# Side-chain chemistry at a nanobody interface with glutathione S-transferase

A surface that mixes exposed hydrophobic side chains with charges of both signs poses a twofold problem. A binder must cover the nonpolar patches closely, while offering the neighbouring polar groups partners that repay the water they lose. The site considered here, a largely helical face of glutathione S-transferase, is such a surface, and the binder is a 118-residue nanobody.

Target sequence: MTGLFLREMLKQTISLIAWQCLSEKRFQTGILLLTEIVIASCYTELCYENVVNGIEERQMKLTFYTHPMSRGRIARWMLEETGLPYETVLLEYGTSMKAPEYRAINPMGKVPALKHGDVVVTETAAICMYLADLVPEKKLAPPVGSPERGAYYRWISFMAPLEQLMIAKTSGAPLPKSENAGFGTEADLLDTLEAALTDREYLAGDTFTAADLLVAAYVGWYVQFKLLEPRPAFVQFAERHRKRPAALRADEIDEELLAQQGK

Starting nanobody: QVQLVESGGGLVQPGGSLRLSCAASGFDFDTYAMNWYRQVPGQGLEWVTSIESLGFARYADSVKGRFTVSRDNPKSTVSLQMNSLKPEDTGVYYCMAANFALGPSQHWGQGTQVTVSS

Structure prediction before any mutation:
């Protein structure tokens, strides 16, 4: 008495859908008839749950909270690089961005923010890394554990001390002592960044990643707004990547949204 | 006091050219991205082009290859050269200055009419 015999006995008691599900998962052996009926019923229920869970994951909604004059432009460029479908929710400074409805999603009351099903991700760099990992086939992040992943983390994280320096310079006050500042000295930070970007297309291996996206975006912004001196390495790196089709498409989307908010 | 004043609009035949100018005053022009938008009859505002402080320019697909944006930072002016004009290019063209490095800041001009008609 084998699984083939039990299979023949169960055909009339199990639906065609259950038999299709079982045809992909073979019975190895089976002797007890009651046990095989219970197993087939559990297997059918497990197969249904896997299909339903897969459909629910495919239908998990990506919602992007932004304003066209914000760091949200950087996250939109990353969204366009992924090719994932998403919906945009426009928020307004001082009003809907600070309203209870939005603060339930992001207590900081700031943009950008990303909601993916029940998962909420805030901080521009975190959003970009999260999105890169959702589409591993796009290779927007180096493999976990690779040497290139180290440079990826380093240069993404470097944008924080760069921003601290840019803000400190706009204050009009003297810069803090280098041992008390996350950016150290201006000279060391800018020279370190220049060396990394000189004669270099990609920061983390030999392909475009979210590290290149974030560095090109932040450097491009600070050069554009004259917070960062326009060293050739900064300008060339930022313009090279900001000419990518996804970057141009992202910019157009946010410019059109700004137009709709109006004049 | 902040001011953006557009000029150079007018009536032109299809295939013709116009050059728009925008004169800026009352803010630190060099720290702003300069933009052109247009109000198309019966529709909302449409983005046309942007130019950054060091000359990095971007164009809407509908105008790419036909329009050229430029800026003169010492003179605080931005210009839009419009060639091969089509009836679809008809509208009110607005100059806009944007800076959001430390928070959102934008300034809009009053607009100049461009009409492309035979």
């Amino acid at each position: 008495m084998t699984g083939l015999f039990l299979r023949e006995m169960l055909k009339q008691t199990i639906s065609l859908i259950a038999w299709q599900c079982l045809s992909e998962k073979r019975f190895q052996t089976g002797i007890l008839l009651l046990t095989e009926i219970v197993i087939a019923s559990c297997y059918t229920e497990l197969c249904y749950e896997n299909v339903v869970n897969g459909i629910e994951e495919r239908q998990m909604k990506l919602t992007f909270y932004t304003h066209p004059m914000s760091r949200g432009r950087i996250a939109r460029w990353m969204l366009e690089e992924t090719g994932l479908p998403y919906e945009t929710v426009l928020l307004e400074y001082g009003t809907s961005m600070k309203a209870p409805e939005y603060r339930a999603i992001n207590p900081m009351g700031k943009v950008p923010a990303l909601k993916h099903g029940d998962v909420v991700v805030t901080e521009t760099a975190a959003i970009c890394m999260y999105l890169a990992d959702l589409v591993p086939e796009k290779k927007l992040a180096p493999p976990v554990g690779s040497p290139e992943r180290g440079a990826y983390y380093r240069w993404i994280s470097f944008m924080a001390p760069l921003e601290q320096l840019m803000i400190a310079k706009t204050s009009g006050a003297p810069l803090p002592k280098s041992e008390n500042a996350g950016f150290g000295t201006e000279a060391d930070l800018l020279d370190t960044l220049e060396a990394a970007l000189t004669d270099r297309e990609y920061l983390a291996g030999d392909t475009f990643t979210a590290a290149d996206l974030l560095v090109a975006a932040y450097v491009g912004w600070y050069v554009q707004f004259k917070l960062l001196e326009p060293r050739p390495a900064f300008v060339q790196f930022a313009e090279r990547h900001r000419k990518r089709p996804a970057a141009l498409r992202a910019d157009e989307i946010d410019e059109e949204l700004l137009a709709q908010q109006g004049k | 006091q902040v001011q953006l004043v557009e000029s150079g609009g007018g009536l032109v035949q299809p295939g013709g050219s116009l050059r728009l100018s925008c004169a800026a005053s009352g803010f630190d022009f060099d720290t702003y991205a300069m933009n052109w938008y247009r109000q198309v009859p019966g529709q909302g505002l449409e983005w046309v082009t942007s130019i950054e402080s060091l000359g990095f320019a971007r164009y809407a697909d509908s105008v790419k290859g036909r329009f050229t944006v430029s800026r003169d930072n010492p003179k605080s002016t931005v210009s839009l050269q419009m060639n091969s004009l089509k009836p679809e290019d008809t509208g009110v063209y607005y100059c806009m200055a944007a800076n959001f490095a430390l928070g959102p800041s934008q300034h809009w001009g009053q607009g100049t009419q461009v009409t492309v008609s035979s």

Residues are numbered sequentially along each chain, not by an antibody convention. All structures and changes in binding are predictions, and none has been measured. Each variant is built on, and compared with, the best design so far, termed the parent.

## CDR2 and CDR3 around Gln224 and Phe225

Of the starting design and its Glu52Arg variant, the former is predicted to be much the better binder. In CDR2, Glu52 rests against the target's Gln224 and forms a salt bridge with its Arg242. Arginine reverses that charge and adds bulk, but the variant cannot be placed reliably, so the cause of the loss in this parent remains uncertain.

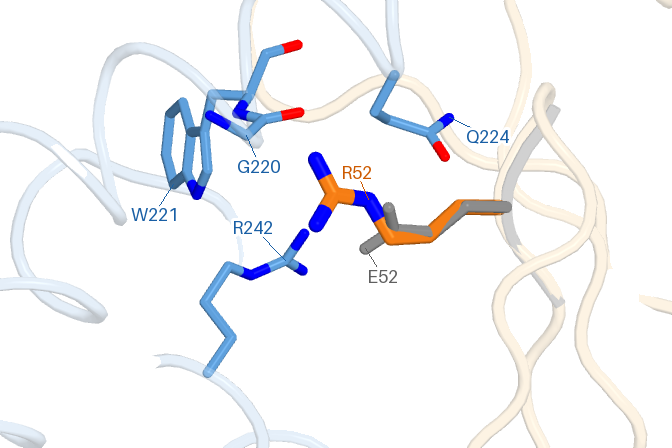
Glu52Arg laid onto the parent's pose near Gly220, Trp221, Gln224 and Arg242, with the old side chain gray, the new one orange and target residues blue. Only one of the repeated predictions is pictured each time, with dashes for its possible hydrogen bonds; the discussion ignores those that don't recur across predictions.

With Thr31Ser + Gly55Phe + Ala98Tyr + Ala101Phe, the nanobody ends up a stronger predicted binder, and this variant becomes the parent. In CDR3, Ala98 only grazes the target's Met69 and Phe225, whereas tyrosine lies against both, reaches Leu258 and hydrogen-bonds to Glu255. Phe101 extends the alanine's contact with Phe225 to the target's Tyr222 and Leu227. Ser31 in CDR1 still touches the target's Lys226, although Asp30 loses its salt bridge there, and Phe55 in CDR2 has no consistent partner in this model. Better coverage of nonpolar surface plausibly explains the gain, but no single mutation can be credited.

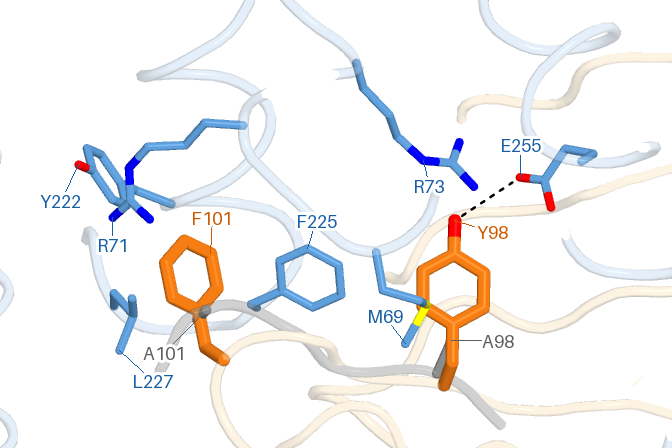
Ala101Phe and Ala98Tyr, with the target's Met69, Tyr222, Phe225, Leu227 and Glu255.

In the Ser31Glu + Ser53Lys + Tyr98Val + Asn99His variant, the modelled hold on the target is far weaker, and no dependable arrangement emerges. Valine lacks the ring and hydroxyl of Tyr98, while lysine replaces a small CDR2 residue hydrogen-bonded to the target's Gln224. The contacts of Ser31 with Lys226 and Asn99 with Phe225 are also put at risk, so the damage cannot be apportioned.

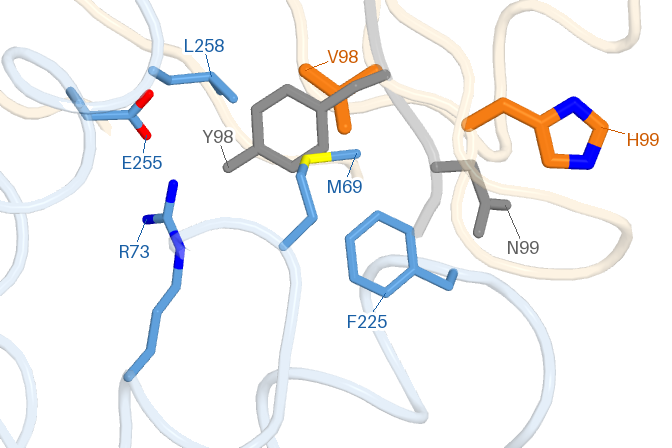
Tyr98Val and Asn99His laid onto the parent's pose, near the target's Met69, Phe225, Glu255 and Leu258.

The consequence of Asn99Val for complex formation is a large predicted loss. Asn99 lies against the target's Phe225, but valine finds no lasting contact and the nanobody sits differently. Although more hydrophobic, valine branches close to the backbone and cannot hydrogen-bond through its side chain, either of which might disturb the shape of CDR3.

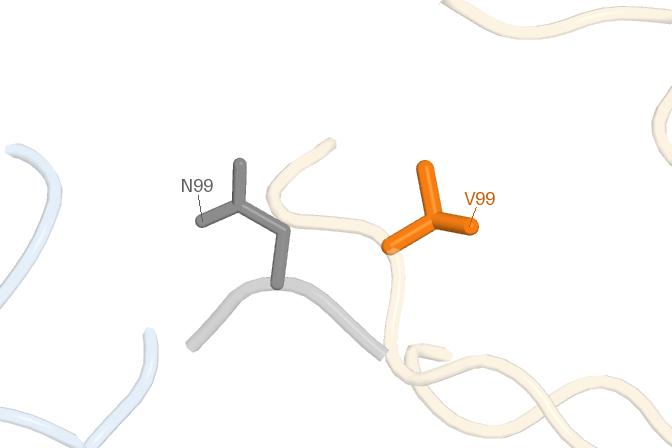
Position 99 in the Asn99Val variant, with the parent laid onto the new pose and no target residue near enough to draw.

## CDR1, CDR2 and the neighbouring loops

According to the structural model, Glu52Arg, now made in the current parent, leaves binding essentially unaffected, and it is not retained. Arginine gives up the salt bridge to the target's Arg242 and comes near the like charges of Arg73 and Arg242. However, it keeps contact with Gln224, reaches Trp221 and pairs with the target's Asp251, which may compensate. The same mutation thus fares differently in different backgrounds.

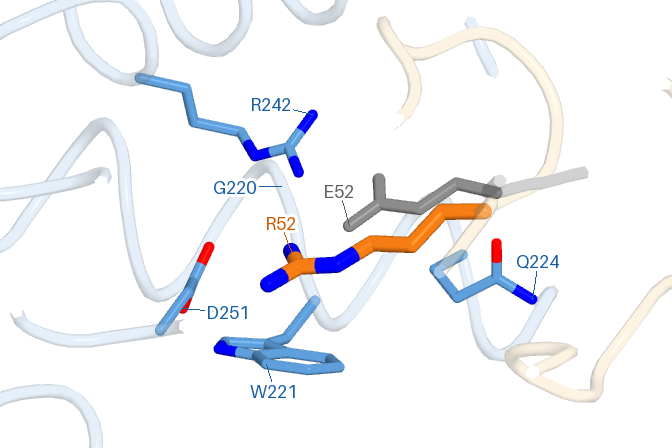
Glu52Arg among the target's Trp221, Gln224, Arg242 and Asp251.

If we introduce Leu54Gly, we expect roughly steady binding, and the parent stands. This CDR2 leucine touches the target's Val223 and Pro230, whereas glycine merely brushes Val235. Ser53 also loses its hydrogen bond to the backbone of the target's Gln224. The leucine's contacts apparently contribute little.

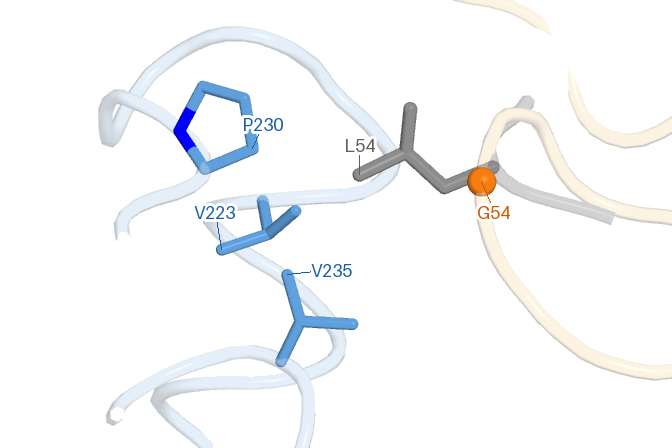
Leu54Gly beside the target's Val223, Pro230 and Val235.

Between the parent and the Ala33Pro variant, the prediction favors the parent by a wide margin. Ala33 in CDR1 has only marginal contact with the target's Gln224 and Phe225, yet the variant has no credible placement. Proline removes a backbone hydrogen-bond donor and restricts the chain, so a distorted loop is a reasonable inference.

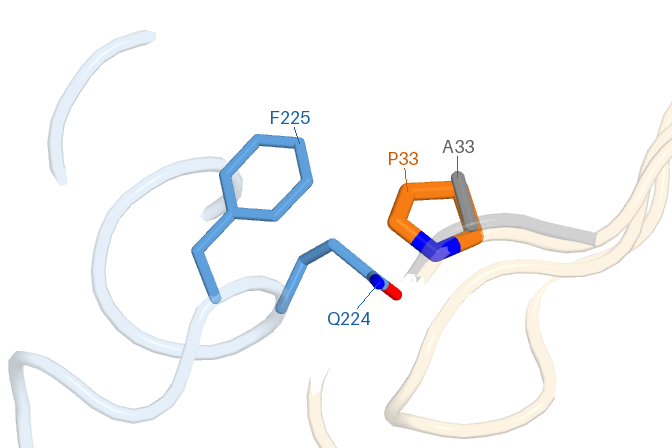
Ala33Pro laid onto the parent's pose, next to the target's Gln224 and Phe225.

Substituting Asp30Glu + Ser53Arg + Tyr98Val + Phe101Leu gives a much weaker predicted binder, with no well-defined complex. The mutations lengthen the acid beside the target's Lys226, put a long cation beside its Gln224, and remove the CDR3 rings that flank its Phe225. Tyr98Val and a basic residue at position 53 also occur in the earlier unfavorable combination, but neither is isolated.

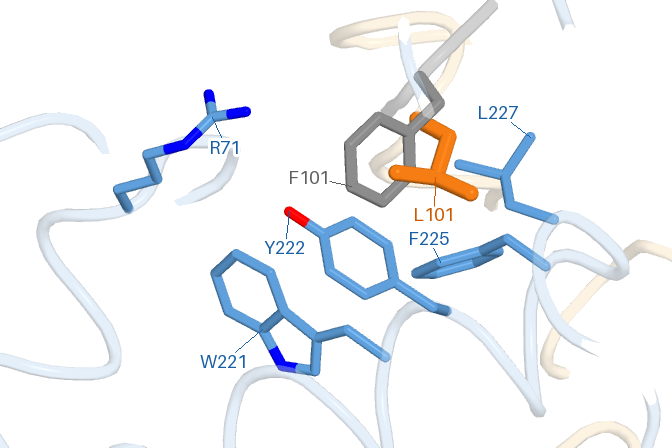
Phe101Leu laid onto the parent's pose, near the target's Trp221, Tyr222, Phe225 and Leu227.

## The acidic helix around Glu255

In the Asn35Asp variant, the computed grip on the target is far weaker. Asn35, at the end of CDR1, lies just within reach of the target's Glu255. Aspartate instead hydrogen-bonds to the target's Ser171, while Leu54 and Phe56 lose contact with Pro230 and Glu239, respectively. Repulsion between the new carboxylate and Glu255 may displace the nanobody.

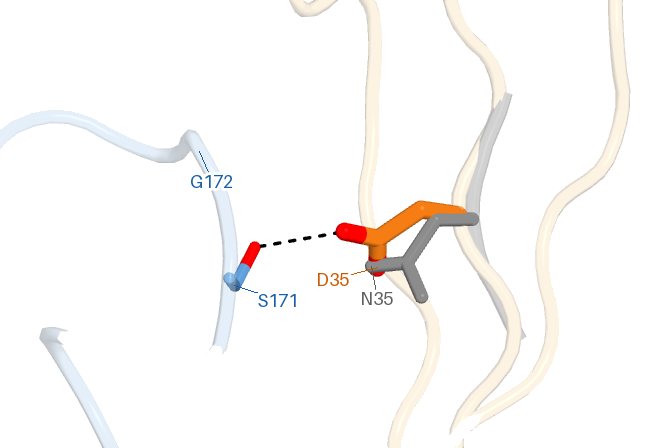
Asn35Asp near the target's Ser171 and Gly172, with the parent laid onto the new pose.

For Arg58Glu, the predicted result is a large loss of binding, and the variant's position is unresolved. Arg58 in CDR2 lies against the target's Leu248 and forms salt bridges with Asp251 and Glu255, despite the proximity of the target's Arg73 and Arg242. Glutamate would face those acids with their own charge, which probably outweighs any attraction to the arginines.

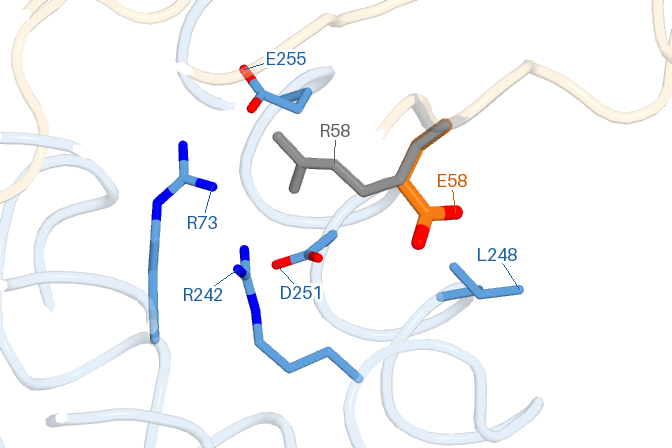
Arg58Glu laid onto the parent's pose, among the target's Arg73, Arg242, Leu248, Asp251 and Glu255.

## The loop contacts from Met69 to Lys243

The model indicates that Gln106Tyr greatly increases binding, and this variant becomes the parent. In CDR3, the glutamine touches the target's Leu258, whereas tyrosine lies against Met69, whose flexible, sulfur-containing side chain suits an aromatic partner. Ser31, Tyr98 and Phe100 gain contact with the target's Phe225, Glu255 and Ser70, respectively. Tyr98 leaves Phe225, and Trp47 and Ser53 each lose a hydrogen bond. The benefit may therefore reflect a resettling of the interface as well as the new ring.

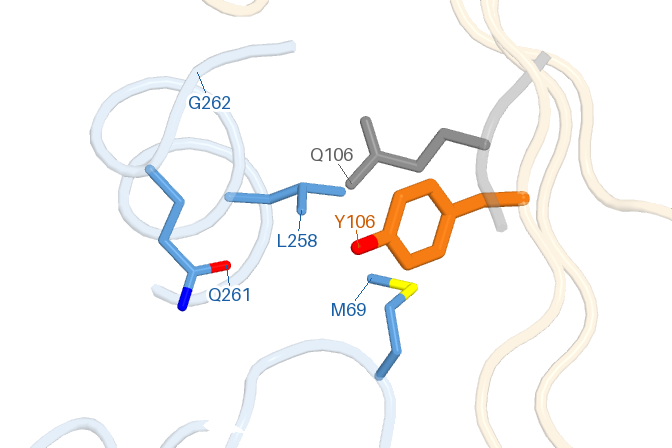
Gln106Tyr with the target's Met69, Leu258, Gln261 and Gly262.

On introducing Glu52Asp, we expect much looser binding. Aspartate retains both the contact with the target's Gln224 and the salt bridge to Arg242. However, the backbones of Tyr32 and Ser53 lose their hydrogen bonds to Gln224, and Leu54 leaves Pro230. New contacts, from Ser53 to the Gln224 backbone and from Phe101 to Trp221, evidently do not compensate. The shorter side chain may pull the loops out of register, suggesting that fit here matters more than charge alone.

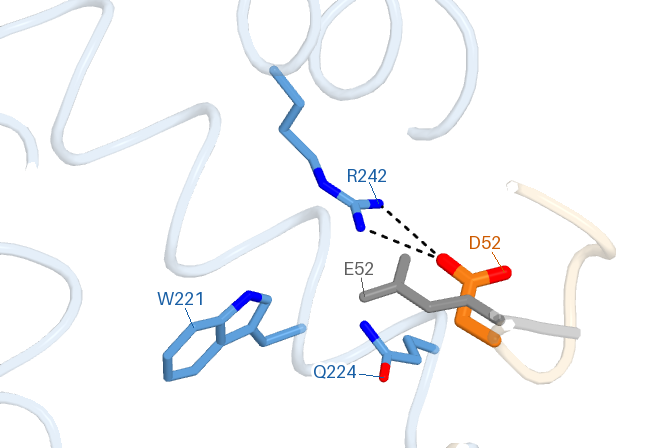
Glu52Asp beside the target's Trp221, Gln224 and Arg242.

Of the parent and the Phe101Thr variant, the parent is by far the better predicted binder. Phe101 now nestles among the target's Met166, Ile167, Thr170, Tyr222, Phe225 and Leu227. The variant yields no trustworthy structure, but small, polar threonine would presumably leave much of this hydrophobic pocket empty.

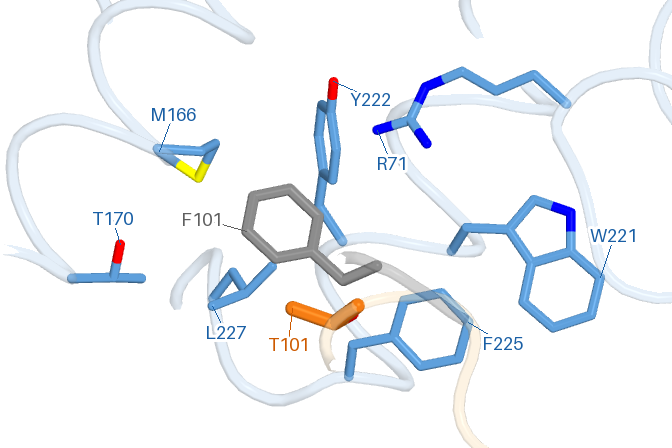
Phe101Thr laid onto the parent's pose, among the target's Met166, Thr170, Tyr222, Phe225 and Leu227.

With Phe56Asp, the nanobody is modelled as a weaker binder. The CDR2 ring lies across the target's Glu239, Arg242, Lys243 and Leu248. Aspartate gains a salt bridge to Lys243, but loses Arg242 and Leu248 and sits close to the like charge of Glu239. Long charged side chains have nonpolar stems, and covering them seems worth more here than the new ion pair.

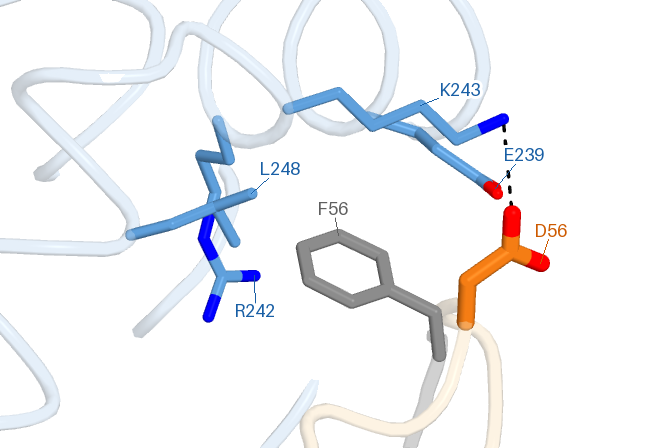
Phe56Asp with the target's Glu239, Arg242, Lys243 and Leu248.

In the Ser53Asn variant, the predicted hold on the target is about the same, and the parent is kept. Both residues hydrogen-bond to the target's Gln224 through their backbone, which probably explains why a modest polar substitution is tolerated.

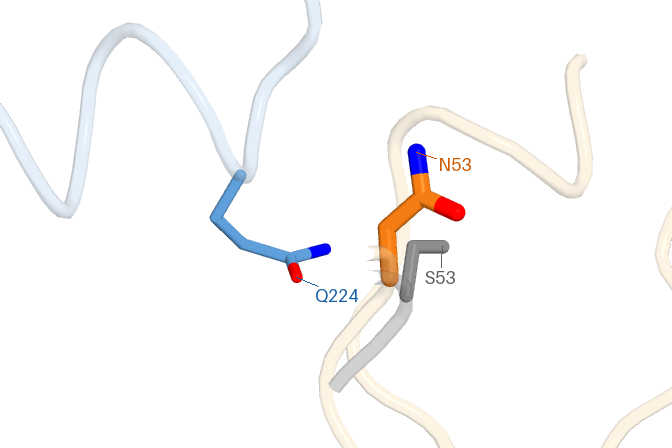
Ser53Asn beside the target's Gln224.

## The assembled interface

The best design carries Thr31Ser + Gly55Phe + Ala98Tyr + Ala101Phe + Gln106Tyr. It is predicted to bind far better than the starting nanobody, and its interface is modelled with confidence.

Final nanobody: QVQLVESGGGLVQPGGSLRLSCAASGFDFDSYAMNWYRQVPGQGLEWVTSIESLFFARYADSVKGRFTVSRDNPKSTVSLQMNSLKPEDTGVYYCMAYNFFLGPSYHWGQGTQVTVSS

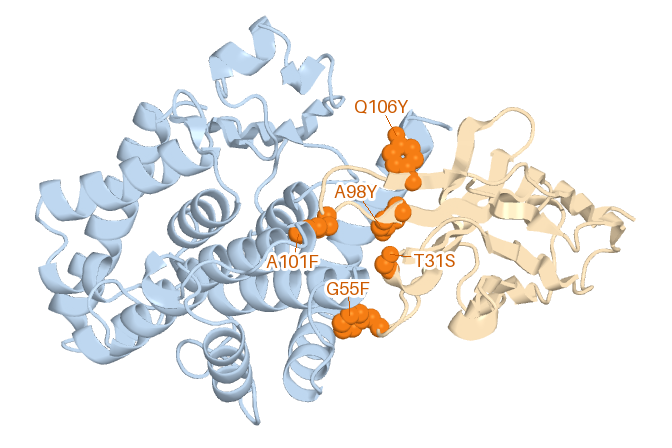
The final complex, with the target pale blue, the nanobody pale orange and side chains that differ from the start as orange spheres.

The predictions favor an aromatic CDR3, with Phe101 in the pocket beside the target's Tyr222, Phe225 and Leu227, and Tyr106 against its Met69. Tyr98 and Phe100 also cover Met69, and Phe55 now contacts the target's Val223 and Val235, although these residues are not tested individually. At the charged margin, the models prefer a ring at binder position 56 and arginine at 58, paired with the target's Asp251 and Glu255. Position 52 is best left as glutamate, with arginine tolerated in only one background, while position 53 accepts serine or asparagine and position 54 can spare its leucine.

The predictions disfavor acids at binder positions 35, 56 and 58, a shortened acid at 52, proline at 33, valine in place of Asn99, and a small polar residue at 101.